# Mutating a minibinder against a sorting nexin

The target is a sorting nexin protein WASP-binding domain-containing protein from Euteleostomi.

Target sequence: MEWKTGKRKAEKDELAGSMIFFTMEPEAPDLDLIEVEQKCEAVSRFTKSMDDGVKDLLNVGQEHWKRCTGPLPKEYQKIGKALQNLSLVFSTSGYQGETDLNNAITEAGKTYEAIANLVEEQPKKDLHYLMETNHEYKGFLSCFPDIISAHKAAIEKVKESDKLVATSKITQQDKLNMVKRVSTMSFALQAEMNHFHSNRIYDYNSVIRLYLEQQIEFYETIAEKLKQALGRFPVM

Starting binder sequence: SFREEVREILEAIRKARKKGKDGSAEIFLLTMRLMYILRKNRDDPDFKEVIEELRELAKELARDGDEKLYYAIKFIIRRFDR

Structure prediction before any mutation:
């Protein structure tokens, strides 16, 4: 008999589909349908725009990762090996006055091979964490289109509700339940968006700070290696 | 109880996943309900074990190739690992 009574269905729908568990507010305010619709559209626009921005950063980051772990280290290795080979060629000249230069060129070549290794390992120290944060936001953002669509559909049913009552397609109690559902959905959605913004501000500040700190360390390490190599070449 | 409520939500998520596209809105509502329950019960003595249950769900999602929900669950866990 459970499926034949509106009480059991209404209780399950209210428990399973109610957004009251997602909000800090115990009660929804009186329904202002214009405000509810405007707030729904604002969430829809922002979450779509952010989804696009997160996807773009993931694509650019993945392209950069591929370059850092493939062609870019190889280019540094090629420069390093070419310098070392040039030093070997110079040493076949038989001229005695070039030993210091040839040694300096060999060490510069080794410096570039060391830089190749730094480039190859760098994404694990910085880009990885930025990418993981964006993957998490992409995953969570992918949930919004369906709930926004359901919220908009419920809003449209409330707009039609007086006509539906007048034509006996729904009862007055059905209309009141529809209004309560829309108001509850709107409050829950806004409460979750407030948490989302707070989380987003913290997370992106943290991960971009880490990325920039690791990028600074990376370039300072490279600059120090280049300074050491440069020091073997006196000003003449 | 907190732990029972979480397990009911996780089981409902698993059932809704079997519906494919038809379960997507249900899964979203369940993940938001899960976040609310976790926030409300952050100091519960079972909290750490509940988080480990979420990590096990994430492992299951990774094995199944459900990248979308995998990252959504990781997002949730990250809120409370601090």
């Amino acid at each position: 008999m459970e499926w034949k009574t509106g009480k059991r269905k209404a209780e399950k729908d209210e428990l399973a589909g109610s957004m009251i568990f997602f909000t800090m507010e115990p009660e929804a305010p009186d329904l202002d349908l214009i405000e509810v619709e405007q707030k729904c559209e604002a969430v829809s626009r922002f979450t779509k725009s952010m989804d696009d921005g997160v996807k773009d950063l993931l694509n650019v980051g993945q392209e950069h990762w591929k370059r850092c772990t493939g062609p870019l280290p190889k280019e540094y290795q090629k420069i390093g090996k070419a310098l070392q080979n040039l030093s070997l060629v110079f040493s076949t000249s038989g001229y005695q006055g070039e030993t210091d230069l040839n040694n300096a060129i060999t060490e510069a070549g080794k410096t570039y091979e060391a830089i190749a290794n730094l480039v190859e390992e760098q994404p694990k120290k910085d880009l990885h964490y930025l990418m993981e944060t964006n993957h998490e936001y992409k995953g969570f953002l992918s949930c919004f289109p369906d709930i926004i669509s359901a919220h908009k559909a419920a809003i449209e049913k409330v707009k039609e509700s007086d006509k539906l009552v007048a034509t006996s397609k729904i009862t007055q109690q059905d209309k009141l339940n529809m209004v309560k559902r829309v108001s509850t959905m709107s409050f829950a959605l806004q409460a979750e968006m407030n948490h989302f913004h707070s989380n987003r501000i913290y997370d992106y500040n943290s991960v971009i700070r880490l990325y920039l700190e690791q990028q600074i360390e990376f370039y300072e390490t490279i600059a120090e290696k280049l300074k050491q190599a440069l020091g073997r070449f006196p000003v003449m | 109880s907190f732990r029972e409520e979480v397990r009911e939500i996780l089981e409902a998520i698993r059932k809704a996943r079997k519906k494919g596209k038809d379960g997507s809105a249900e899964i979203f509502l369940l993940t938001m309900r899960l976040m609310y329950i976790l926030r409300k019960n952050r100091d519960d003595p079972d909290f750490k074990e509940v988080i480990e249950e979420l990590r096990e769900l994430a492992k299951e999602l990774a094995r199944d190739g459900d990248e979308k929900l995998y990252y959504a669950i990781k997002f949730i866990i990250r809120r409370f690992d601090r």

All structures and binding outcomes here were computed, and none was checked by experiment.

## Design 1: L29A, K68P and F75K

The mutations were L29A in binder helix 2, and K68P and F75K in helix 4. The starting binder could not be placed reliably on the target, so the old residues had no assignable contacts. Carrying these mutations, it was predicted to be a weaker binder than before.

Its placement remained uncertain, so contacts could not explain the decline. The start remained the best design so far.

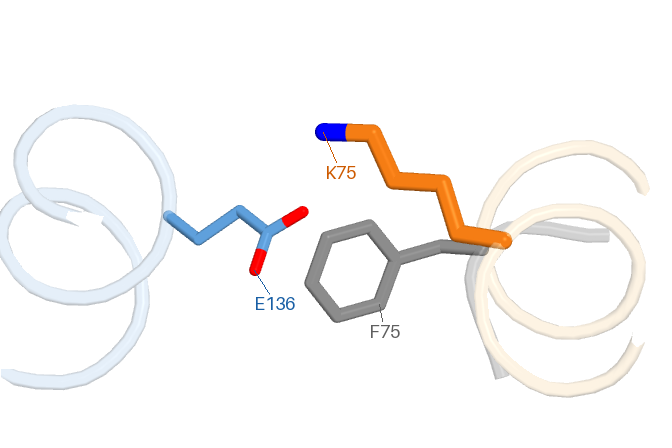
F75K near target Glu136, with the old binder laid onto the new pose, the old side chain gray, the new one orange and the target residue blue. Throughout, dashed lines are the polar contacts of just the one model drawn; the text goes by what most predictions agree on, which may be fewer bonds.

## Design 2: F28Y, R33A and F75Y

The starting binder next received F28Y and R33A in helix 2 and F75Y in helix 4, again with no dependable earlier contacts. These left its predicted hold on the target far tighter, and all were carried forward.

A defined interface appeared. Binder Tyr28 lay against target Ser142 and Cys143, while binder Ala33 made no lasting contact. Binder Tyr75 nestled among target Glu136, Tyr137, Phe140 and Phe196 and hydrogen-bonded to Asn199. A ring with a hydroxyl plausibly suited this aromatic patch with polar edges, though no single mutation could be credited.

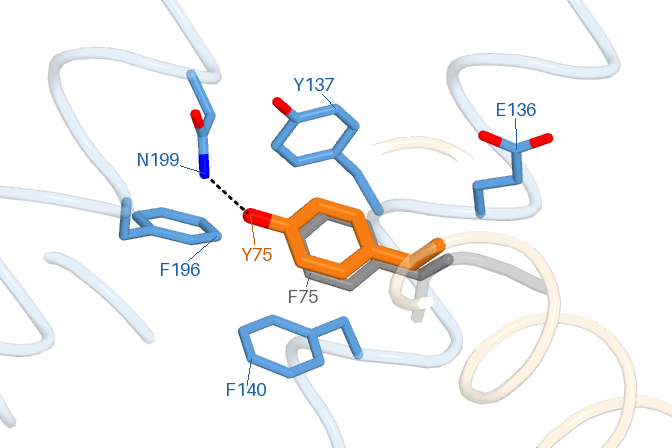
F75Y with target Glu136, Tyr137, Phe140, Phe196 and Asn199.

## Design 3: K68E and Y75L

In helix 4, K68E replaced a lysine that grazed target Gly139, and Y75L replaced the tyrosine in the aromatic patch. With this pair, the binder ended up binding far worse in the prediction, and both were dropped.

Binder Glu68 brushed target Gly139 and Ser142. Binder Leu75 kept target Glu136, Tyr137 and Phe140 but lost Phe196 and Asn199. The binder shifted, bringing its Ala72 onto target Phe140 while its Thr31, Met32 and Arg78 lost contacts. Leucine may have been too short to span the patch.

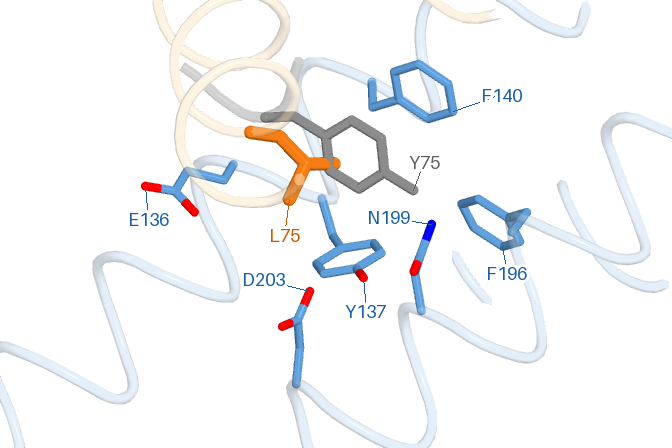
Y75L with target Tyr137, Phe140, Phe196 and Asn199.

## Design 4: E5K, L29Y and I37V

L29Y changed a helix 2 leucine that rested on target Leu15 and Ile147. E5K in helix 1 and I37V in helix 2 changed residues without persistent target contacts. Together they were predicted to impair binding, and were not kept.

Binder Tyr29 retained target Ile147 but traded Leu15 for Ala150, while the other new residues stayed out of contact. The bulky, partly polar ring may have fitted this hydrophobic spot less well than leucine.

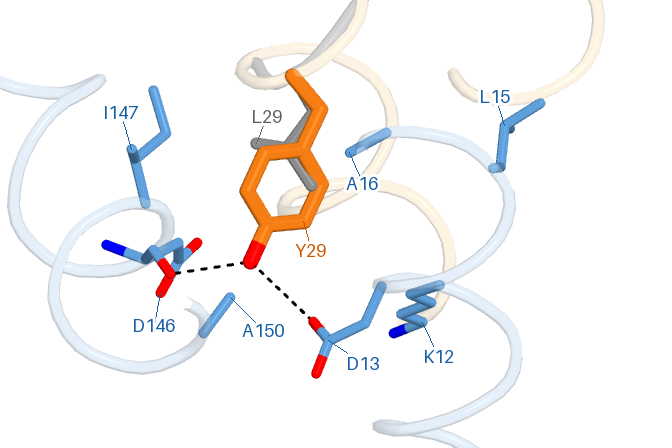
L29Y with target Leu15, Ile147 and Ala150.

## Design 5: I76T

Binder Ile76, in helix 4, only skimmed target Phe140. Introduced into the best design so far, I76T produced a large loss in predicted binding and was discarded.

Binder Thr76 had no stable contact, and binder Thr31 came away from target Cys143. That modest change hardly explained so large a loss. Threonine is smaller, more polar and less favorable in helices, so it may have disturbed the packing that positioned the binder's helices.

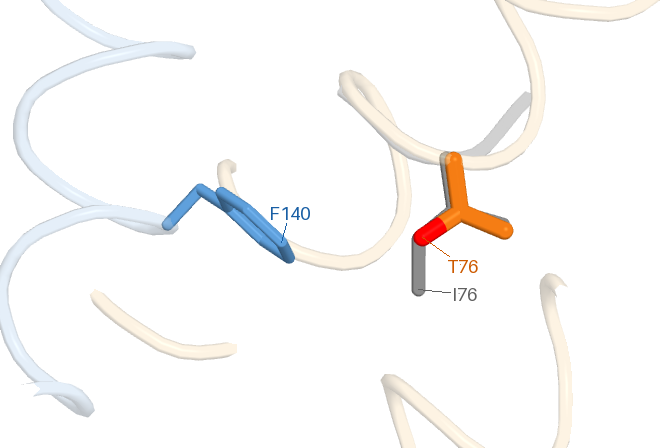
I76T beside target Phe140.

## Design 6: R39H

Binder Arg39, in helix 2, formed a salt bridge with target Glu192 and leaned on His195. Carrying R39H, the design was expected to be a much weaker binder than the best design so far, so arginine stayed.

Binder His39 still met target His195, but the salt bridge was gone. Histidine is shorter and mostly neutral, which likely made it a poor partner for glutamate. New packing and a hydrogen bond between binder Glu8 and target Trp3 did not compensate.

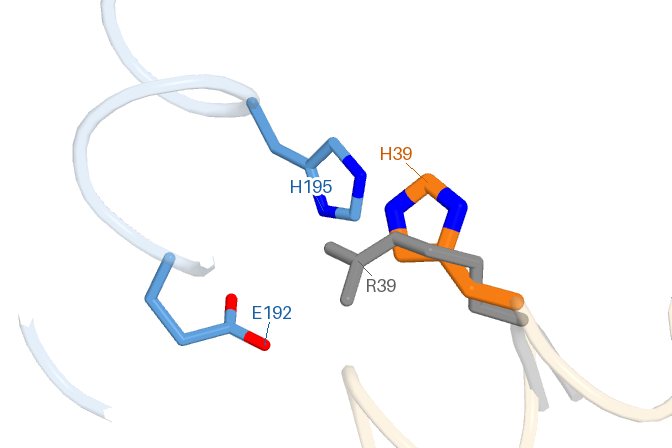
R39H with target Glu192 and His195.

## Design 7: E4D and R39K

E4D shortened a helix 1 residue with no regular target partner, and R39K replaced the arginine that paired with target Glu192. They left the modelled hold far looser, and neither was retained.

Binder Asp4 stayed out of contact. Binder Lys39 touched and hydrogen-bonded to target His195 but formed no salt bridge with Glu192. Positive charge alone was apparently insufficient, perhaps because the pairing needed arginine's reach and broad guanidinium group.

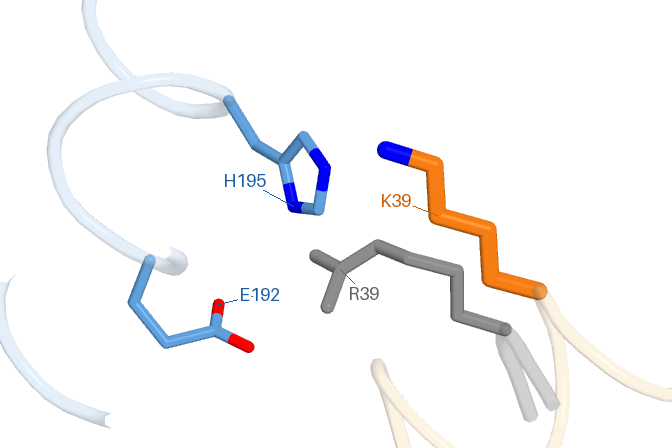
R39K with target Glu192 and His195.

## Design 8: A25L and R39K

A25L enlarged a helix 2 alanine that sat against target Asp146, while R39K again replaced the partner of target Glu192 and His195. As for this combination, the binder ended up with far worse predicted binding, and it was set aside.

Binder Leu25 met target Ile147 instead, and binder Lys39 hardly reached target His195. The pose moved, separating binder Thr31 from target Cys143 and binder Met32 from target Phe140. Leucine may have wedged the helix away, though the missing salt bridge could also have accounted for the loss.

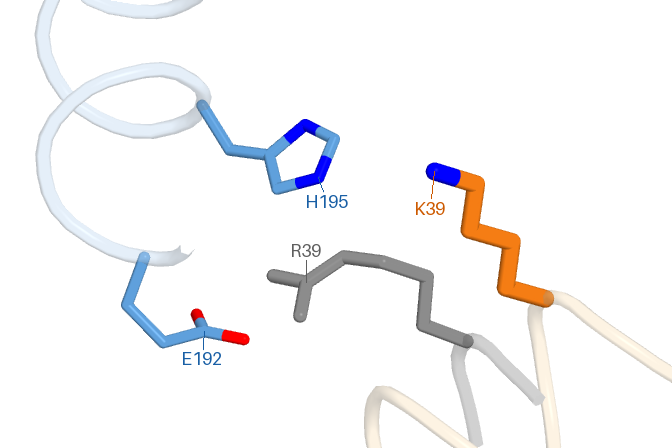
R39K beside target Glu192 and His195.

## Design 9: Y75H

Y75H put a smaller, more polar ring where binder Tyr75 had contacted target Glu136, Tyr137, Phe140, Phe196 and Asn199. It was predicted to impair binding severely, so tyrosine was retained.

The binder could no longer be placed with confidence. Since this mutation came alone, it suggested that Tyr75 was an anchor whose size and hydrophobic surface histidine could not match.

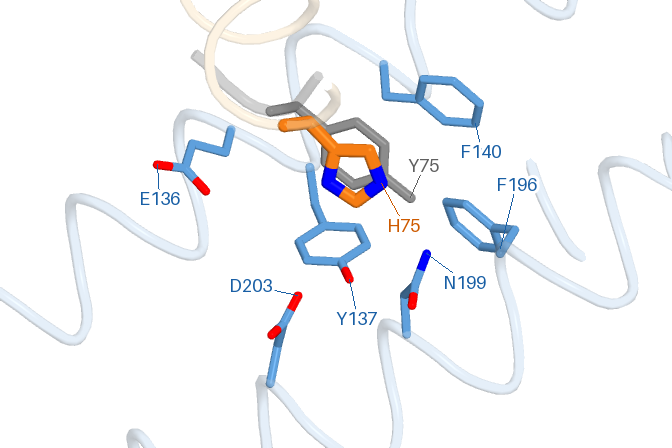
Y75H with target Tyr137, Phe140, Phe196 and Asn199.

## Design 10: E4D, E5I and Y28I

E4D and E5I altered helix 1 residues off the interface, and Y28I replaced the tyrosine lying on target Ser142 and Cys143. Added to the best design so far, they produced a large loss in computed binding and were dropped.

Binder Ile28 contacted target Cys143, Asp146 and Ile147, while binder Ala25 and Thr31 lost their packing. Binder Asp4 and Ile5 found no partners. The branched isoleucine may have unsettled its neighbors while offering the target's aspartate nothing polar, but its effect was not isolated.

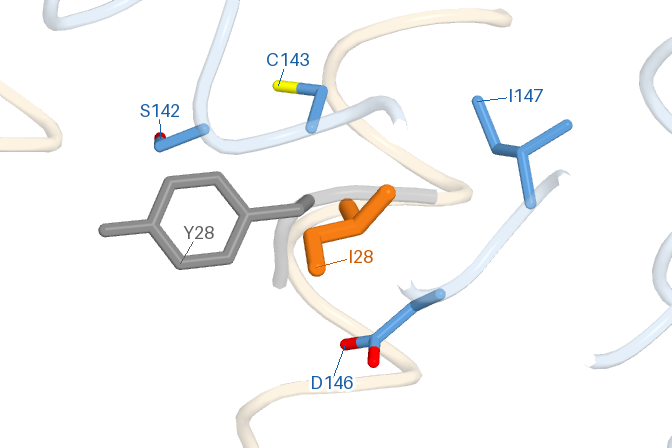
Y28I with target Ser142, Cys143, Asp146 and Ile147.

## Design 11: E4L and E67V

Binder Glu4 had no lasting target contact, and binder Glu67, in helix 4, just brushed target His135. Carrying E4L and E67V, the binder was expected to bind no differently from the best design so far, which stayed unchanged.

Neither new side chain engaged the target, suggesting that these peripheral glutamates contributed little.

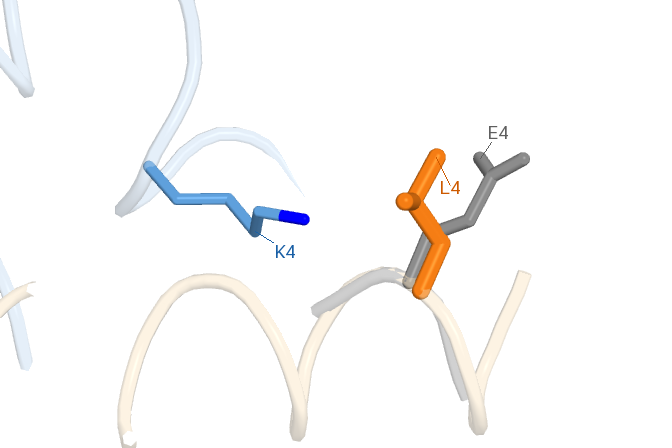
E4L with target Lys4.

## Design 12: E5G and Y75L

E5G removed a helix 1 side chain outside the interface, and Y75L again replaced the tyrosine in the aromatic patch. The pair left the expected hold much looser and was not adopted.

Binder Gly5 made no contact, and binder Leu75 again missed target Phe196 and Asn199. The pose shifted, parting binder Thr31 from target Cys143 and binder Arg78 from target Thr133. The resemblance to design 3 pointed to Y75L, although glycine could also have destabilized helix 1.

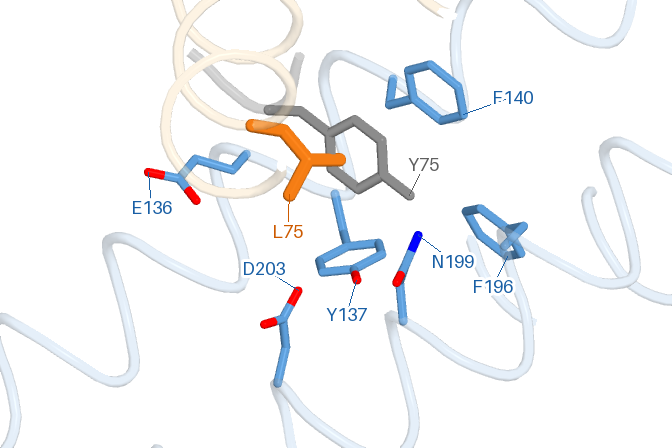
Y75L with target Glu136, Phe140, Phe196 and Asn199.

## Design 13: M32F and Y36G

In helix 2, binder Met32 touched target Phe140, Cys143, Phe144, Ile147 and Glu192, and binder Tyr36 hydrogen-bonded to the backbone of target Thr23. With M32F and Y36G, the binder ended up binding better in the model, and both were carried forward.

Binder Phe32 kept methionine's partners, while binder Gly36 only grazed target Phe22, Thr23 and Glu192. Binder Ala33, Ile37 and Ile76 gained packing against target Met19, Phe22 and Phe140, respectively. Removing the tyrosine may have let the helix settle closer, or phenylalanine may have filled its site better.

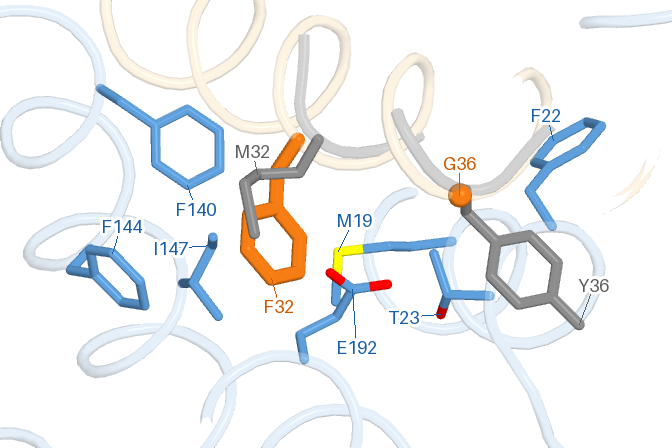
M32F and Y36G with target Met19, Phe22, Thr23, Phe140 and Ile147.

## Design 14: Y28K

Y28K put a flexible, positive side chain where binder Tyr28 had rested on target Ser142 and Cys143. It was predicted to improve binding, and this became the best design so far.

Binder Lys28 lay along target Cys143 and Asp146 and formed a salt bridge with the latter. Its hydrocarbon stem likely preserved packing while its charge complemented the aspartate, outweighing a lost contact between binder Arg82 and target Tyr202.

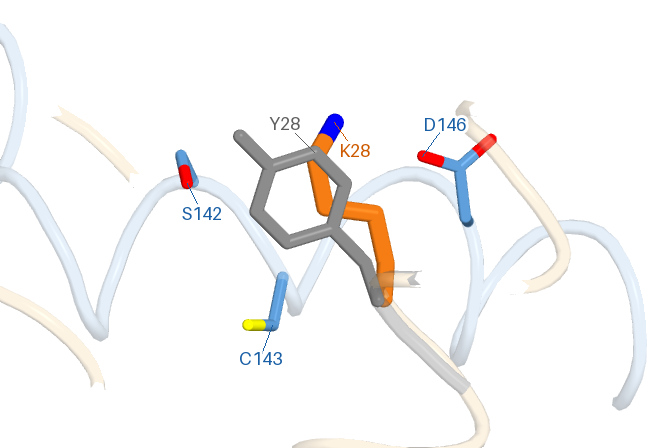
Y28K with target Ser142, Cys143 and Asp146.

## Design 15: E8L and R78E

Binder Glu8, in helix 1, touched target Lys4. Binder Arg78, in helix 4, hydrogen-bonded to target Thr133 and formed salt bridges with Glu136 and Asp203. Introduced into the best design so far, E8L and R78E produced a large loss in predicted binding and were discarded.

No reliable binding position remained. Repulsion between binder Glu78 and the target's acidic residues was the likeliest cause, though E8L may have contributed.

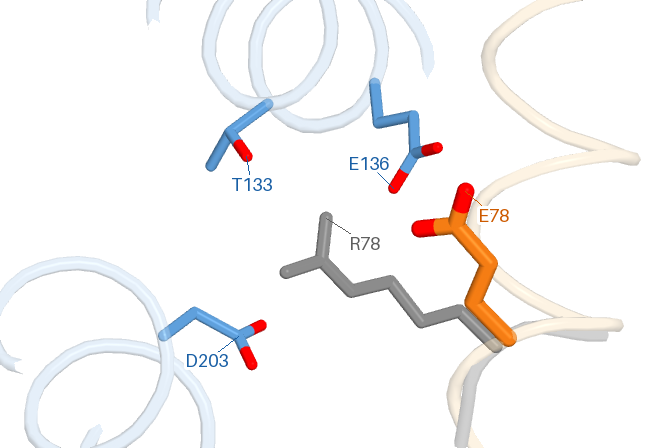
R78E with target Thr133, Glu136 and Asp203, the variant laid onto the earlier design's pose.

## Design 16: E4R, L30M and F32P

E4R and L30M changed residues in helices 1 and 2 that lacked steady partners, while F32P replaced a ring that by then rested on target Ile147 and Glu192. Carrying these, the binder was predicted to be about as strong as the best design so far, which was kept.

Binder Arg4 and Met30 stayed out of contact, and binder Pro32 met target Phe140, Cys143 and Ile147. Target Asp146 gained contact with binder Leu29 but lost binder Ala25 and the salt bridge to binder Lys28. Proline usually strains a helix, so the new packing may have offset the costs.

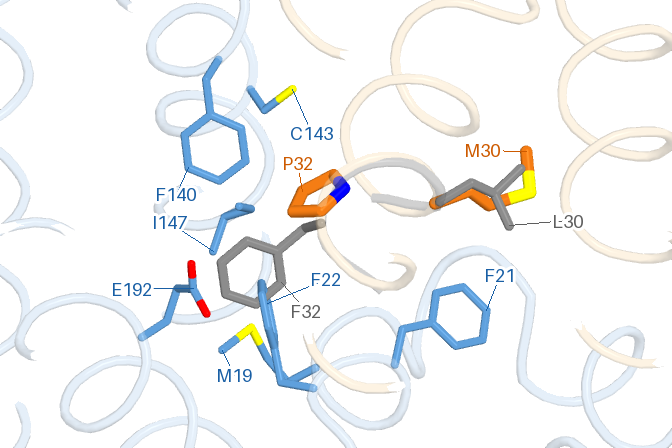
F32P and L30M with target Phe140, Cys143, Ile147 and Glu192.

## The best design and what this target wants

Design 14 was best overall, with predicted binding far better than the start and a confidently modelled interface. It carried F28K, M32F, R33A, Y36G and F75Y.

Final binder sequence: SFREEVREILEAIRKARKKGKDGSAEIKLLTFALMGILRKNRDDPDFKEVIEELRELAKELARDGDEKLYYAIKYIIRRFDR

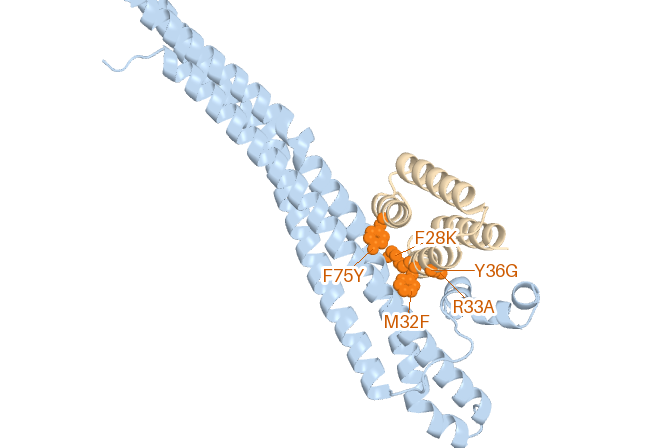
The final complex, with the target pale blue, the binder pale orange and side chains that differ from the start as orange spheres.

The predictions favored an interface carried by binder helices 2 and 4. On helix 4, they favored tyrosine at 75 against target Tyr137, Phe140 and Phe196, hydrophobic isoleucine at 76, and arginine at 78 facing target Glu136 and Asp203. Binder Tyr71 and Arg79 also made polar contacts but were never varied.

On helix 2, they favored arginine at 39 for target Glu192 and lysine at 28 for target Asp146. Less certainly, since these mutations came in groups, they favored a small residue at 25, leucine at 29, and phenylalanine at 32 together with glycine at 36.

The changes to avoid, by these predictions, were leucine or histidine at 75, threonine at 76, lysine or histidine at 39, and probably negative charge at 78.